Changing a nanobody against a Vibrio recombinase family protein

The target is a recombinase family protein from Vibrio: MQYGYLVLDNDDGMQRQALEEYGCDEVIEGDSVALAVQKLEPGDLLIVWRMDKLANDVPGVKQVIDDVIQAGANVLSLNERFNSTTADIELLDKIMDTISFNGSDYS

The starting nanobody, numbered sequentially like the target, is: QVQLVESGGGSVQAGGSLRLSCAASGYIESINGMAWFRQAPGKGDERVAVILLHFGLINYADSVKGRFTISQDNAKNTVYLQMNSLKPEDTALYYCASMSDETEGEPSMNWGQGTQVTVSS

All structures and binding changes described here are computed predictions, not laboratory observations.

Does leucine in place of both Phe55 (CDR2) and Pro107 (CDR3) enhance the nanobody's binding? No, it is predicted to reduce it, so the starting design remains the reference, the design each mutant is built on and compared with. Phe55 lies against the target's Met51, Phe82, Leu91, Leu92 and Ile95, and Pro107 against its Lys94. The mutant cannot be placed reliably, and neither change can be blamed individually.

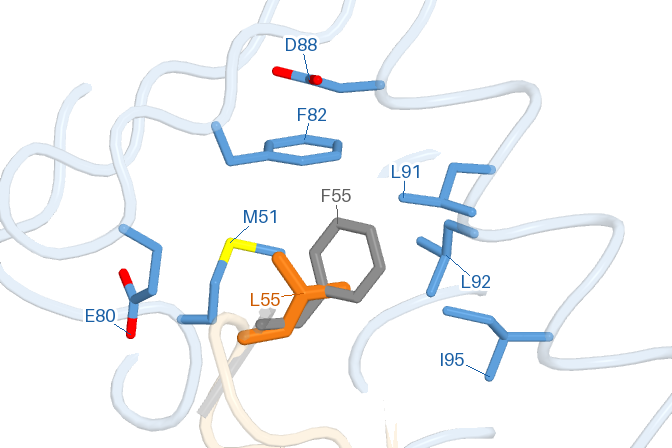
Leucine (orange) in place of Phe55 (gray), with target residues in blue, including Met51, Phe82 and Leu92. Throughout, dashed lines are the polar contacts of just the one model drawn; a bond that most other predictions lack is treated as absent in the text.

Would arginine in place of His54, in CDR2, bind more weakly or more strongly than the reference? More strongly, the prediction says, and the change is kept. Histidine only grazes the target. The longer, positively charged arginine forms a salt bridge with the target's Asp88 and hydrogen bonds to its backbone at Glu80 and Arg81, which likely explains the gain.

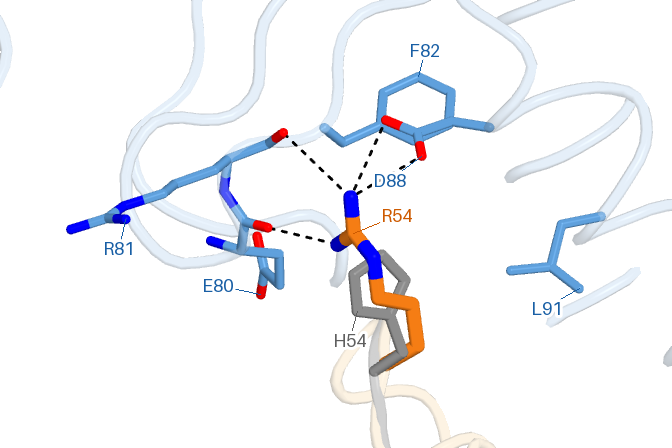
Arginine in place of His54, near target Glu80, Arg81 and Asp88.

Is the mutant with valine in place of Met99, in CDR3, a stronger or weaker binder? Stronger, as modelled, and it becomes the reference. Methionine here rests on the target's Ile99, whereas valine also meets Ile95 and Thr98. A compact, branched side chain may fit this helix face better than a long, flexible one.

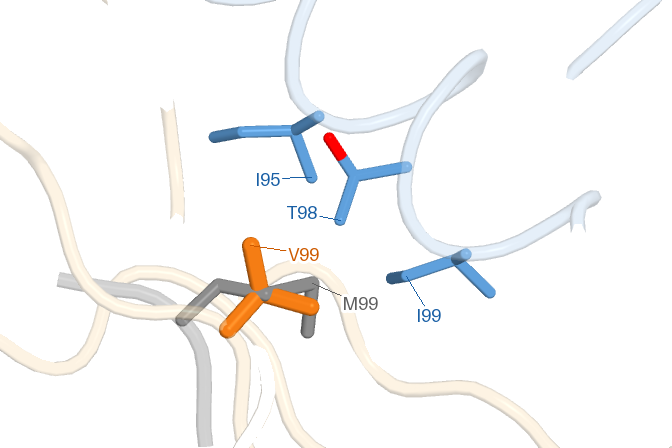
Valine in place of Met99, beside target Ile95, Thr98 and Ile99.

Does leucine in place of Phe55, on its own, enhance binding? No, predicted binding falls sharply, and phenylalanine stays. Its ring covers the target's Met51, Phe82, Leu91 and Leu92, and with leucine no dependable arrangement of the complex emerges. At this stage, the interface seems to rely on that broad hydrophobic contact.

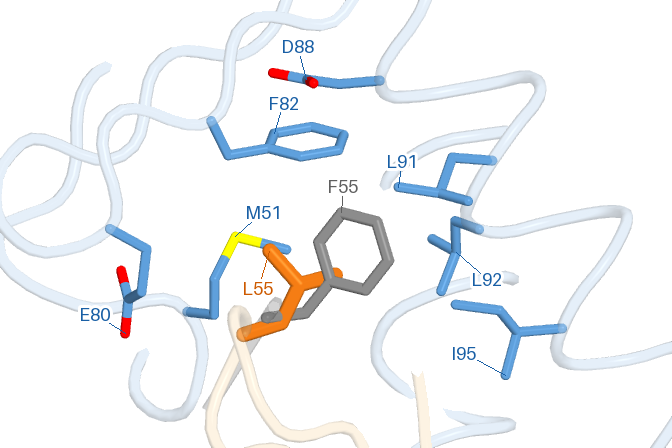
Leucine in place of Phe55, with target Met51, Phe82, Leu91 and Leu92.

Would histidine in place of Asn32, in CDR1, with leucine in place of Pro107, weaken or strengthen binding? Most likely strengthen it, by the prediction, and both are kept. Histidine retains asparagine's contact with the target's Ile95 and adds Leu91. Leucine keeps proline's contact with Lys94 and trades Thr98 for Leu91 and Ile95, while the nanobody's Leu52 and Phe55 also reach Ile95. Fuller coverage of this greasy patch probably helps, though the credit cannot be divided.

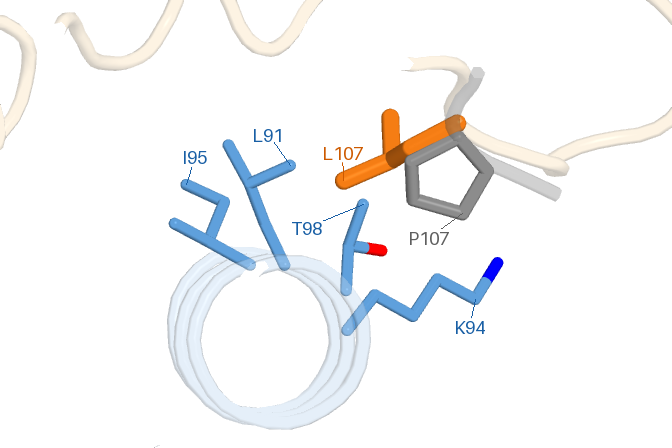
Leucine in place of Pro107, beside target Leu91, Lys94, Ile95 and Thr98.

Is a mutant with alanine in place of Gly33, threonine in place of both Ile58 and Asn59, and arginine in place of Met109 stronger or weaker? It is computed to be stronger, and all four changes carry forward. In CDR1, Ala33 brushes the target's Ile95. In CDR2, Thr58 gains a backbone-to-backbone hydrogen bond with the target's Val58, while Thr59 stays against that valine without asparagine's hydrogen bond. In CDR3, Arg109 keeps methionine's contact with the target's Thr98, adds Ile99 and bonds to the backbone of Thr98 and Ser100.

The nanobody's Ala35 and Phe37 also settle on the target's Ile99, and Phe37 on its Phe101, although the nanobody's Arg47, Leu52 and Phe55 each give up an interaction. No single change can claim the gain.

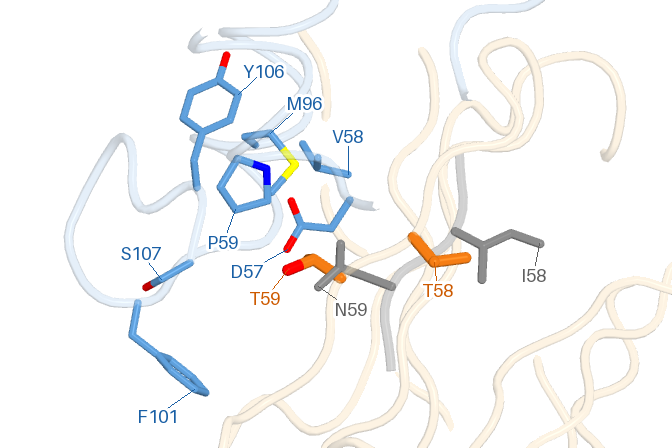
Threonine in place of Ile58 and Asn59, near target Asp57, Val58 and Pro59.

Does aspartate in place of Glu102, in CDR3, enhance binding? No, predicted binding is essentially unaltered, and the reference stands. Neither acidic side chain makes lasting contact with the target, so shortening it plausibly matters little.

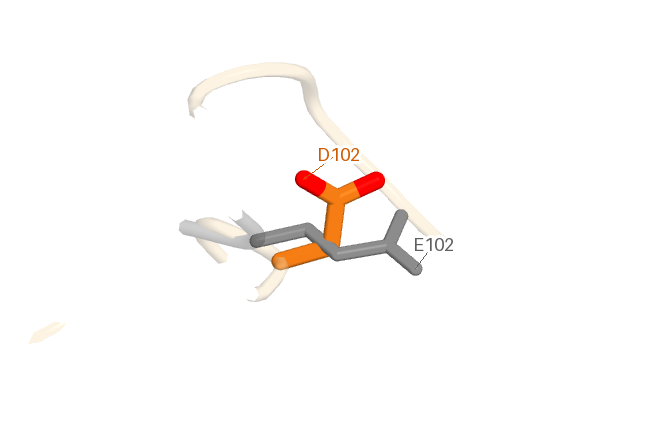
Aspartate in place of Glu102, with no target residue close enough to draw.

Would lysine in place of Arg109 bind more weakly or more strongly? Probably neither: the two are modelled as roughly equal, and arginine stays. Lysine preserves the contacts with the target's Thr98 and Ile99 and the bond to the Thr98 backbone, losing only the bond to Ser100. That second bond appears dispensable.

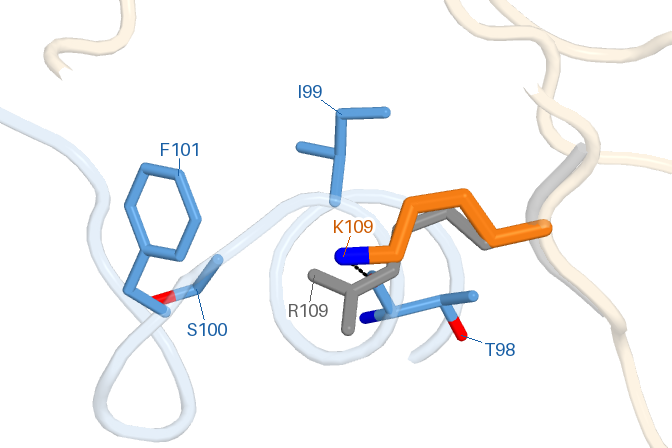
Lysine in place of Arg109, near target Thr98, Ile99 and Ser100.

Is a mutant with aspartate in place of Glu29, leucine in place of Phe55 and glutamate in place of Asp101 stronger or weaker? Neither; it is predicted to be about on par, and is not adopted. Nanobody positions 29 and 101 stay clear of the target. Leu55 keeps Met51 and Phe82 on the target and exchanges Leu92 for Glu80. Elsewhere, a few contacts come and go, and the nanobody's Arg54 loses one backbone bond. Leucine may now be tolerated because the changes kept since its solo test support the interface elsewhere.

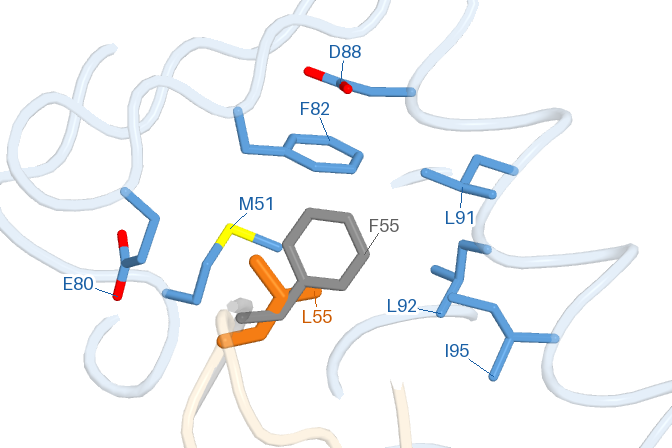
Leucine in place of Phe55, with target Met51, Glu80, Phe82 and Leu92.

Does restoring asparagine in place of Thr59 enhance binding? No, it is expected to reduce it, so threonine remains. Threonine sits against the target's Val58, whereas asparagine only skims Asp57, Val58 and Pro59 and does not recover its earlier hydrogen bond. Threonine's methyl-bearing branch may suit the valine better than an amide does.

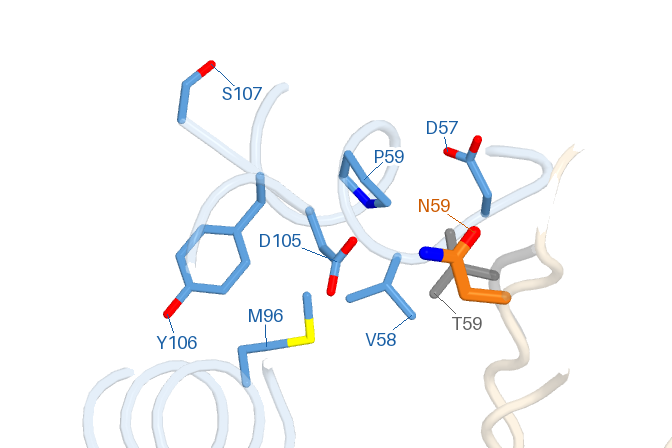
Asparagine in place of Thr59, near target Asp57, Val58 and Pro59.

Would leucine in place of Phe55, arginine in place of Gly56 and isoleucine in place of Ser108 together weaken or strengthen binding? The prediction is stronger binding, and this mutant becomes the reference. Leu55 again exchanges the target's Leu92 for Glu80, and Ile108, like serine, hardly meets its Thr98. Where glycine made no lasting contact, Arg56 forms a salt bridge with the target's Glu80 and a hydrogen bond with Asn79. These polar links are the likeliest source of the gain, though arginine is not tested alone.

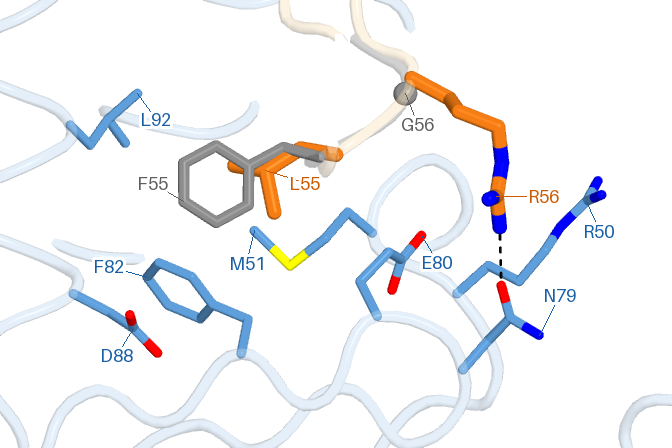
Leucine in place of Phe55 and arginine in place of Gly56, near target Met51, Asn79, Glu80 and Phe82.

Is the mutant with serine in place of Arg54 a stronger or weaker binder? Weaker, as computed, so arginine stays. Serine just brushes the target's Glu80, giving up the Asp88 salt bridge and both backbone bonds. Like the earlier histidine, it apparently lacks the necessary reach and charge.

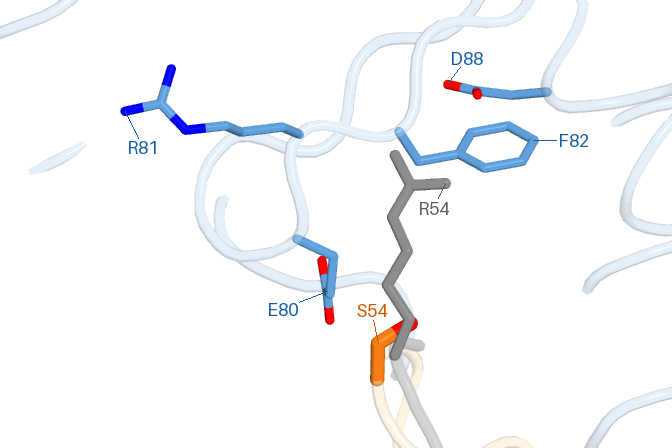
Serine in place of Arg54, near target Glu80, Arg81 and Asp88.

Does leucine in place of Ala35, in CDR1, enhance binding? No, modelled binding drops, and alanine is retained. Both touch the target's Ile99, but with leucine the nanobody's Phe37 loses that residue and its Val99 loses the target's Ile95. Hydrogen bonds from the nanobody's Arg47 and Thr59 also rearrange. The extra bulk may push neighbors out of position.

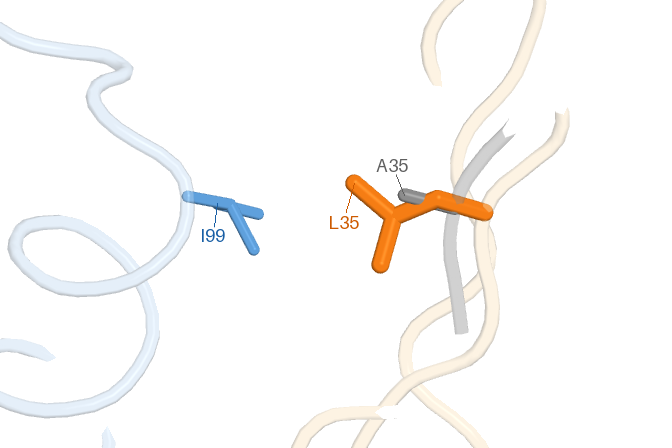
Leucine in place of Ala35, beside target Ile99.

Would lysine in place of Arg54, with histidine in place of Leu57, bind more weakly or more strongly? Far more weakly, according to the prediction, and both are discarded. In the reference, Arg54 holds the target's Asp88 and nearby backbone, while Leu57 nestles against its Met51, Asp52 and Val61. The mutant yields no trustworthy placement. Lysine can bridge fewer partners than arginine and histidine is more polar than leucine, so either could contribute.

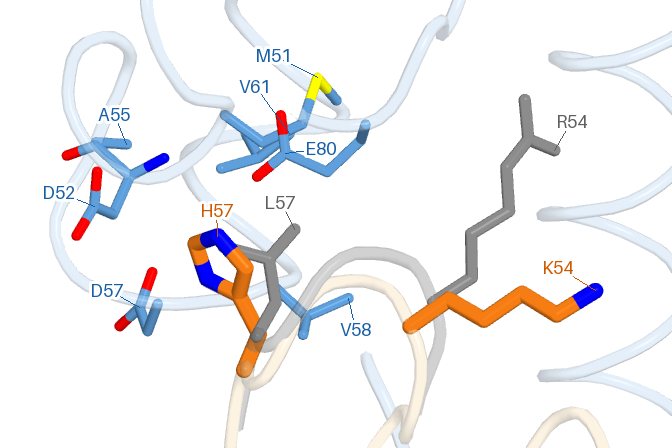
Histidine in place of Leu57 and lysine in place of Arg54, with target Met51, Asp52, Val61 and Glu80.

Is the mutant with tyrosine in place of Leu55 stronger or weaker? Neither; its predicted binding is about level, and leucine stays. Tyrosine meets the same target residues, Met51, Glu80 and Phe82, while the nanobody's Arg56 loses its bond to Asn79 and Leu57 slips off Met51. A ring evidently fits here but seems to offer no net benefit.

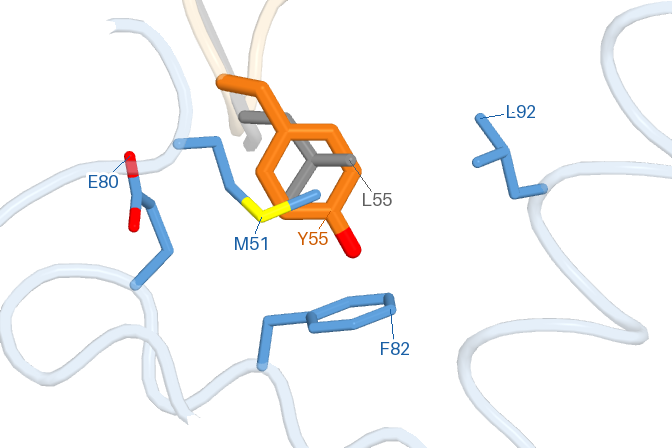
Tyrosine in place of Leu55, beside target Met51, Glu80 and Phe82.

Does arginine in place of Gly105, with tyrosine in place of Leu107, enhance binding? No, the pair is predicted to reduce it and is dropped. Tyrosine keeps leucine's contacts with the target's Leu91, Lys94 and Ile95 and adds Thr98. However, the backbone bond from Gly105 to that lysine disappears, as does the nanobody's Arg54 bond to the target's Arg81. Arginine may disturb the loop or repel the lysine, but the two changes are not separated.

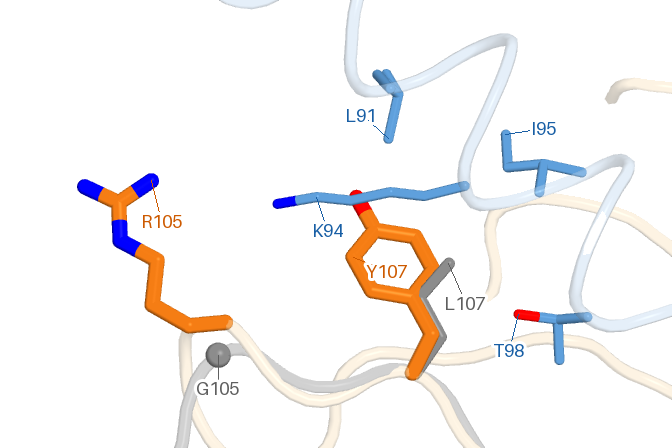
Tyrosine in place of Leu107 and arginine in place of Gly105, near target Leu91, Lys94, Ile95 and Thr98.

The best design overall is the reference that gained Leu55, Arg56 and Ile108. It is predicted to bind far better than the start, with a confidently modelled interface: QVQLVESGGGSVQAGGSLRLSCAASGYIESIHAMAWFRQAPGKGDERVAVILLRLRLTTYADSVKGRFTISQDNAKNTVYLQMNSLKPEDTALYYCASVSDETEGELIRNWGQGTQVTVSS

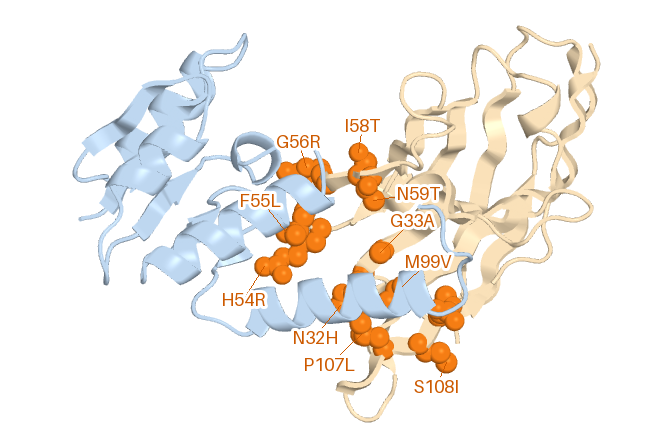
The final complex, with the target pale blue, the nanobody pale orange and side chains that differ from the start as orange spheres.

For this target, the predictions favor close packing along the helix bearing Leu91, Ile95, Thr98 and Ile99. The nanobody supplies it with His32, a small Ala35, a compact Val99, Leu107, and a long, basic arginine or lysine at 109. Its Gly105 backbone and acidic Glu106 engage the target's Lys94.

In CDR2, the predictions favor arginine at 54 and 56, facing the target's Asp88 and Glu80, leucine at 57 against its Met51 and Val61, and threonines at 58 and 59 beside its Val58. Position 55 suits a hydrophobic or aromatic side chain, with leucine tolerated only in the later designs. The predictions argue against shortening Arg54, enlarging Ala35, restoring Asn59, and the pairings of Lys54 with His57 and Arg105 with Tyr107, while swapping acidic residues away from the interface appears to gain nothing.